Nanobody replacements against an NTF2-related export protein

A tryptophan on one of the target's strands anchored the site, flanked by helices bearing phenylalanine and leucine and by a short polar loop. The target was an NTF2-related export protein from Rhipicephalus, possibly a single domain of it, and the binder was a 113-residue nanobody. All structures and outcomes were computed, so they describe predicted interface quality and were never tested by experiment.

Target sequence: MAGLRGPDARFHQQADQATKAGEDFARLFYDTLEKRRHLLGNFFLDTANLVWNGNPYCTKEAIGRFYESLPACQTDVICADAQPFRGEFVQGQTAIHVVVAGQIKFSGKRWVPYTESFVLTAQDNVWKIAVDTFRFQEPAPM

Starting nanobody: QVQLQESGGGLVQAGGSLRLSCAASGNISLAINTGWYRQAPGKEREFVAAIDFLDETKYADSVKGRFTISRDNAKNTVYLQMNSLKPEDTAVYYCASILLLYWGQGTQVTVSS

Co-folded model of the target and the binder:
């Protein structure tokens, strides 16, 4: 096998860059959720979809209102993984799949482990969330 | 609180060059998406150039071939090399990062004829 040049080298380089981008995105997302919740809707494409613990929300506006309706919370990200994909899955667009495992504490409740995944893609040269899926890993605290 | 800082603006003659820098302070990352925008007096802010986490770049038609955006991840800094400057490039240039939630204060570029 040739060295890390050509398609294999590009994939490994893109995976490393995606991992860093995914970690940075997760940090920003949860900081915004905790401290500047009213801005969180701006993370989403107009046509984005959220499934939050089994409950679907469509459009940026509905997703934003949903997040604003949640109690104040704290999060603790334990790990984040990310990888890019392109072409074969998304018809020529570059996308990043980000998976987060962490813990979340809503005001007055105990810490609960969760998993959340995001698909990010670009709109007008700005990366936004196309898909967000959140799941408590225990019975919901609320 | 200011979280992005532009530098490198100034007065230059038409045909000249300038290099703008956008440095992040604190814990802001430039890895996902950073862009340059500009605003001339009395006009709306317009897109100039962007670079994403894969180092893929995009440019406004008005600057293609003259401007080059690049990134130095070690310094957490994004650059805009502006060559063959024209008077119509005169504007305040802003860098913006991650979903356009973080903007710098701007740096003035003035191109004299």
């Amino acid at each position: 096998m040739a060295g890390l040049r050509g398609p294999d080298a590009r994939f490994h380089q893109q995976a490393d860059q995606a991992t860093k981008a995914g970690e940075d995105f997760a940090r920003l997302f949860y900081d915004t959720l905790e401290k500047r919740r009213h801005l969180l809707g701006n993370f989403f494409l107009d046509t984005a979809n959220l499934v939050w613990n089994g409950n679907p929300y469509c459009t940026k506006e509905a997703i934003g209102r949903f997040y604003e309706s949640l109690p104040a919370c704290q999060t603790d990200v334990i790990c984040a993984d990310a990888q890019p994909f392109r072409g074969e899955f998304v018809q020529g667009q570059t996308a990043i799949h980000v998976v987060v495992a962490g813990q979340i504490k809503f005001s007055g409740k105990r810490w609960v482990p969760y998993t959340e995944s995001f698909v990010l893609t670009a709109q007008d040269n700005v990366w936004k969330i196309a898909v967000d899926t959140f799941r408590f890993q225990e019975p919901a605290p609320m | 609180q200011v979280q992005l800082q532009e530098s490198g603006g100034g007065l230059v003659q038409a045909g000249g060059s300038l290099r703008l820098s956008c440095a992040a302070s604190g814990n802001i990352s430039l890895a996902i998406n950073t862009g340059w925008y500009r605003q001339a007096p009395g006009k709306e802010r317009e897109f100039v150039a962007a670079i994403d986490f894969l180092d893929e770049t995009k440019y406004a038609d008005s600057v293609k071939g003259r401007f080059t955006i690049s990134r130095d991840n070690a310094k957490n800094t994004v650059y805009l090399q502006m060559n063959s400057l024209k008077p119509e490039d005169t504007a305040v240039y802003y860098c913006a990062s991650i979903l356009l939630l973080y903007w710098g204060q701007g740096t003035q570029v003035t191109v004299s004829s």

Numbering runs sequentially along each chain, without an antibody scheme. Replacements were always in the nanobody, and each trial was compared with the parent, the best design up to that point. At the start, all three CDRs touched the target's tryptophan, W127.

Trial 1 combined S29H in CDR1, F53Y in CDR2 and L99Y in CDR3. S29 had hydrogen-bonded to target D24, F53 had lain against target Q17, A18, A21, I96 and W127, and L99 had touched target F43, W127 and K128. The variant scored below the parent. It had no reliable pose; three larger side chains may have crowded the interface, but none could be blamed individually.

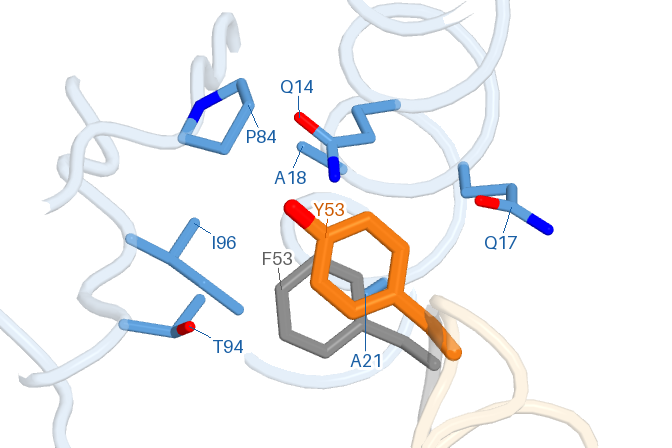
F53Y near target Q17, A21 and I96, with the variant laid onto the parent's pose, the old side chain gray, the new one orange and target residues blue. These views use one predicted model apiece and draw its polar contacts as dashes; the text follows the consensus of the predictions, so the two can differ.

Trial 2 made D52V in CDR2 with L99D and L100M in CDR3. D52 had rested on target W127, L99 on target F43, W127 and K128, and L100 on target V126. This combination also scored below the parent. Its placement was uncertain, and a carboxylate among aromatic rings at position 99 was one plausible cost.

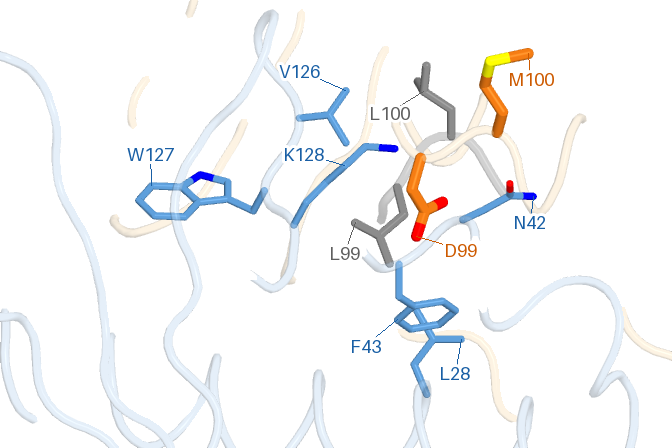
L99D and L100M with target F43, V126, W127 and K128.

Trial 3 paired I32V in CDR1 with E56L in CDR2. I32 had contacted target A21, F25 and W127, while E56 had formed a salt bridge with target R86. The pair scored below the parent, with no dependable pose. Losing the salt bridge or trimming a hydrophobic contact could have been responsible.

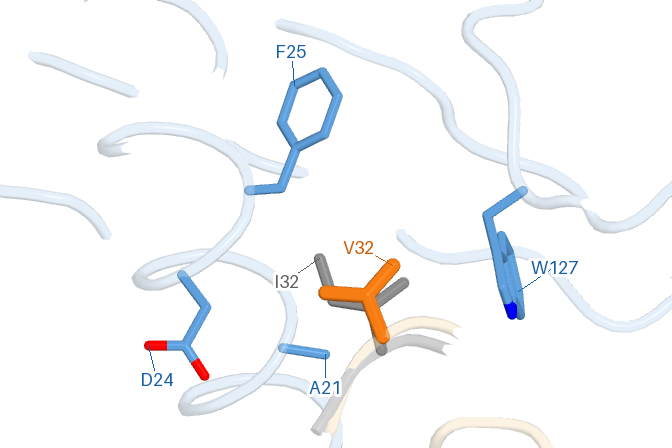
I32V beside target A21, D24, F25 and W127.

Trial 4 made E56R alone, reversing the charge on the partner of target R86. The result scored below the parent, and the model could not place it with confidence. Together with trial 3, this suggested that the starting pose relied on the salt bridge.

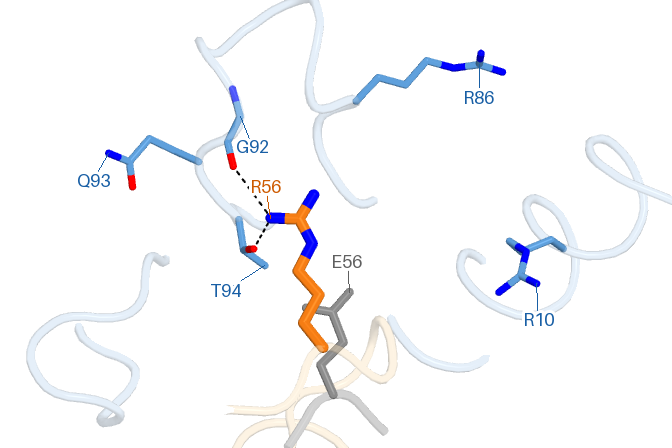
E56R near target R10, R86 and T94.

Trial 5 combined F53M with L101K in CDR3. F53 had spanned the target from Q17 to W127, with a backbone hydrogen bond to Q17, and L101 had leaned on target F43. The variant scored far above the parent and took its place. The pose shifted: M53 settled against target A21, L120 and W127, while K101 only grazed target N42. Binder N33 gained contact with target V126 and a hydrogen bond to the W127 backbone. Binder I32 left target A21 and W127 and reached L28, and binder S29 lost its bond to target D24. Flexible methionine may have fitted the hollow beside the tryptophan better than a rigid ring, though the two replacements were never separated.

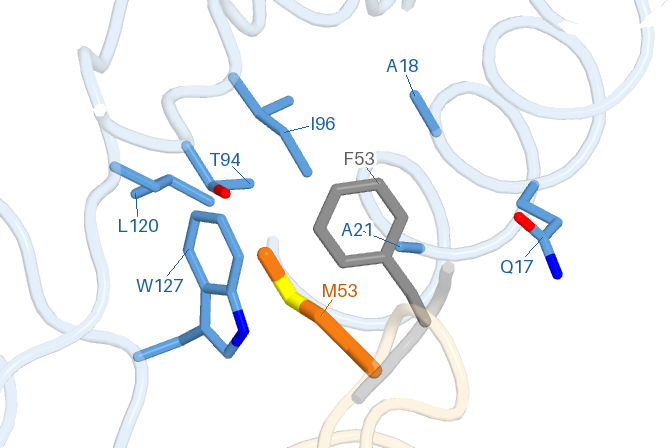
F53M among target Q17, A21, I96, L120 and W127.

Trial 6 made I32V alone, at a residue now lying against target D24, F25 and L28. It scored above the parent and was carried forward. Valine kept all three contacts, and binder L100 additionally reached target L39. Removing one carbon may have let the loops seat more closely. The same replacement had been part of a loss in trial 3, but with another pose and an accompanying change.

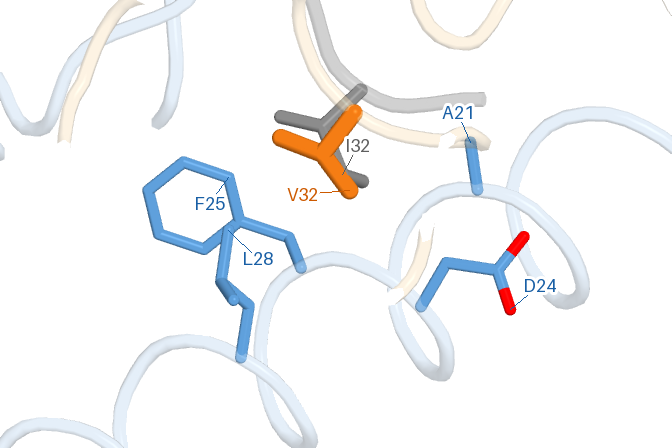
I32V with target A21, D24, F25 and L28.

Trial 7 paired D52Y with L100M. D52 had both touched and hydrogen-bonded to target W127, and L100 had sat among target T32, L39 and F43. Together they scored below the parent. Y52 lay on target N125 and V126 instead, M100 touched target L28, R36 and F43, and binder K58 lost contact with target N125. Giving up the bond to the tryptophan or the leucine's fit against target L39 may have cost more than the new contacts returned.

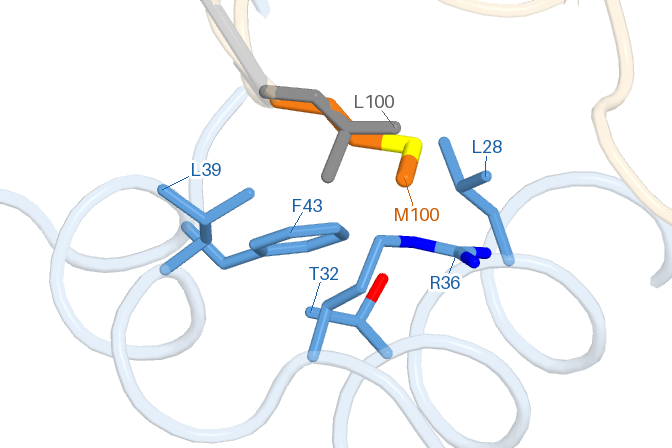
L100M among target L28, T32, R36, L39 and F43.

Trial 8 made I28L and N33L in CDR1, plus L99V. I28 had touched target R36, and N33 had contacted target V126 and W127, bonding to the latter's backbone. L99 had lain against target F43 and K128, with a backbone hydrogen bond to target N42. The variant scored far below the parent. With three contact positions changed and no trustworthy pose, the cause remained open.

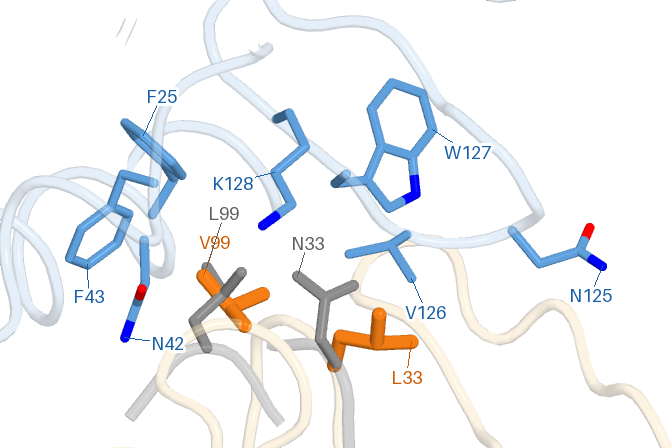
L99V and N33L near target F43, V126, W127 and K128.

Trial 9 tested N33D, putting a charged group of similar shape where asparagine had bonded to the backbone of target W127. It scored about level with the parent, which was retained. D33 merely brushed target V126, while binder L99 gained contact with that residue. The hydrogen bond therefore seemed dispensable, or its loss was offset.

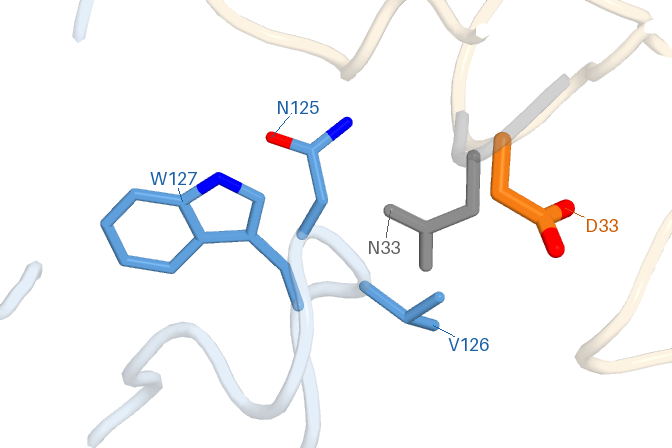
N33D beside target N125, V126 and W127.

Trial 10 combined N33M, M53D and L99Q. N33 had met target V126 and W127, M53 had nestled among target A21, F25, L120 and W127, and L99 had touched target N42, F43 and K128. These replacements scored far below the parent and left the pose unresolved. Making two hydrophobic contact residues polar probably hurt, since burying polar groups without partners is costly.

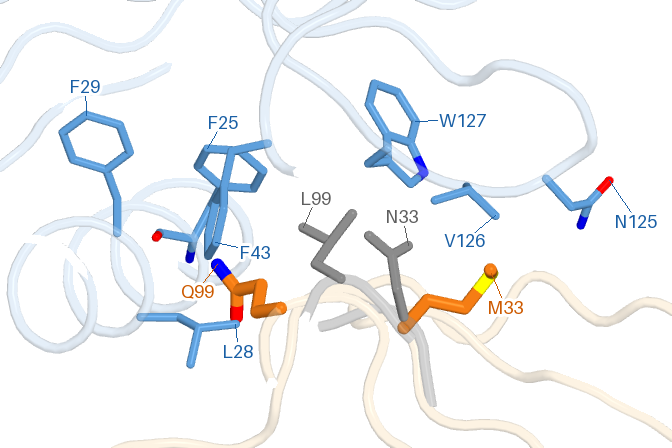
L99Q and N33M near target F25, F43, V126 and W127, with the variant laid onto the parent's pose.

Trial 11 paired I28Y with M53I. I28 had contacted target R36, and M53 the cluster of target A21, F25, L120 and W127. The pair scored far below the parent. Y28 moved onto target L28, while I53 kept only target A21 and W127. Isoleucine, branched near the backbone, may have lacked methionine's reach, although the tyrosine could also have contributed.

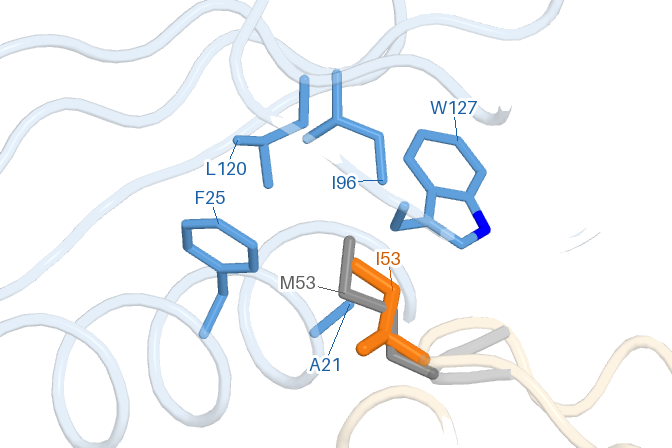
M53I among target A21, F25, I96, L120 and W127.

Trial 12 isolated L99V, shortening the residue that had touched target F43 and K128 and bonded through its backbone to target N42. On its own, it scored below the parent. Valine retained only target F43, and binder K101 came close to the like charge of target K60. Leucine's extra length apparently helped hold CDR3 in place.

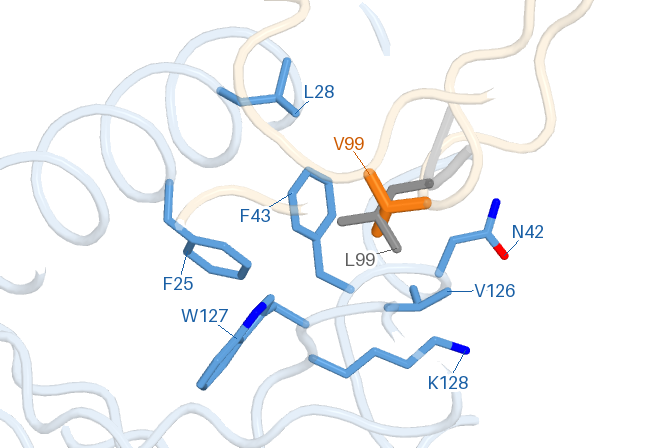
L99V with target N42, F43, W127 and K128.

Trial 13 made N27L, S29E and A31N, all in CDR1. N27 had skimmed target D31 and K35, S29 had skimmed target R27 and L28, and A31 had rested on target D24. The set scored below the parent. Yet N31 added a hydrogen bond to target D24, E29 lay against target L28, and the backbone of binder E56 bonded to target N125, while L27 stayed peripheral. These contacts did not explain the loss.

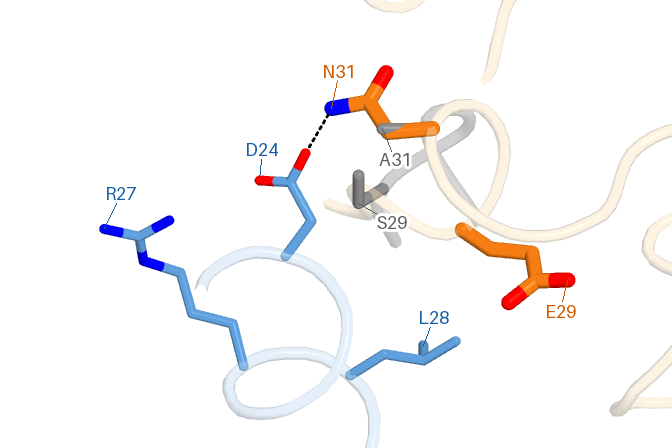
S29E and A31N beside target D24, R27 and L28.

Trial 14 made M53W alone, in the hollow lined by target A21, F25, L120 and W127. Tryptophan scored far below the parent. No credible pose emerged, most likely because the broad, rigid ring did not fit the space methionine had occupied.

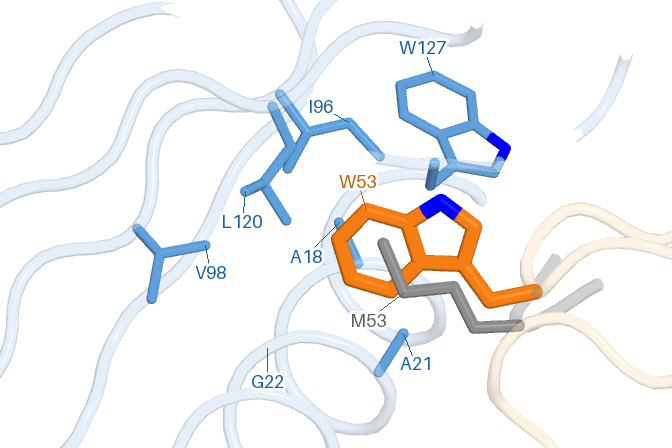
M53W near target A21, I96, L120 and W127.

Trial 15 paired L99F with K101A. L99 had contacted target N42, F43 and K128, whereas K101 had only just reached target N42. The variant scored far below the parent. F99 spread across target F25, F43, V126, W127 and K128 but lacked the bond to N42, and A101 made no lasting contact. Binder Y102 gained a hydrogen bond to target R36, while binder M53 lost target F25. The ring may have disturbed its neighbors' fit, though removing the lysine could also have mattered.

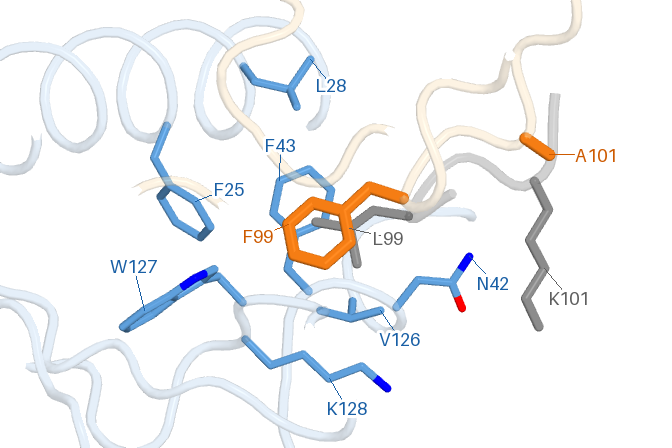
L99F and K101A with target F25, N42, F43 and W127.

Trial 16 combined T34V in CDR1 with A50T and E56R in CDR2. Neither T34 nor A50 had made steady contact with the target, and E56 now only grazed target N125. This variant scored above the parent and succeeded it. T50 hydrogen-bonded to target N125, as did the backbone of R56, and binder D52 gained contact with it too; V34 remained off the interface. A better grip on this loop was the likely benefit, though no replacement was isolated and the backbone bond had also formed with glutamate in trial 13. Unlike in trial 4, E56R had no salt bridge to break.

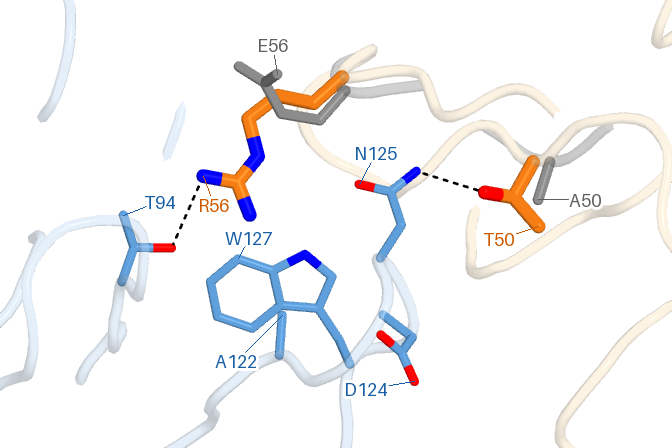
E56R and A50T near target D124, N125 and W127.

That design was the best overall. Carrying I32V, T34V, A50T, F53M, E56R and L101K, it scored far above the start, and its interface was predicted with confidence.

Final nanobody: QVQLQESGGGLVQAGGSLRLSCAASGNISLAVNVGWYRQAPGKEREFVATIDMLDRTKYADSVKGRFTISRDNAKNTVYLQMNSLKPEDTAVYYCASILLKYWGQGTQVTVSS

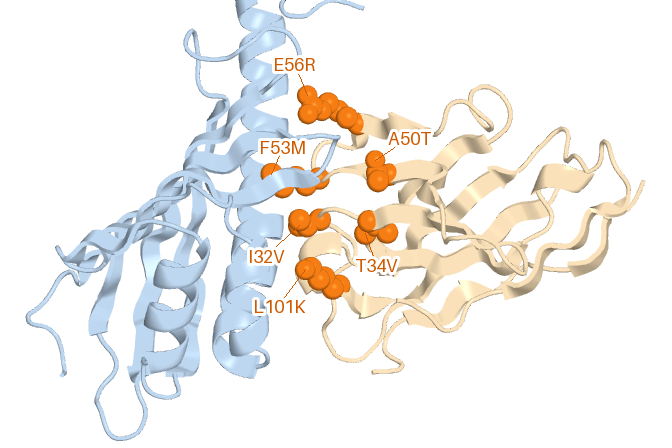
The final complex, with the target pale blue, the binder pale orange and side chains that differ from the start shown as orange spheres.

Overall, the predictions favored hydrophobic side chains of moderate size around target W127, F25 and F43. Methionine suited binder position 53, beside L54 on the same tryptophan; valine suited position 32 against target F25 and L28; and leucines at 99 and 100 covered target F43 and L39. At the target's D124 and N125 loop, the favored design used polar residues: T50 bonding to N125, D52 touching it while bonding to W127, and K58 forming a salt bridge with D124. Binder position 33 tolerated asparagine or aspartate, and the preference at 56 appeared to depend on the pose. The predictions argued most directly against tryptophan at binder position 53 and valine at 99. Polar or aromatic replacements at those two positions otherwise appeared only in losing combinations, and extra contacts alone did not reliably improve the predicted interface.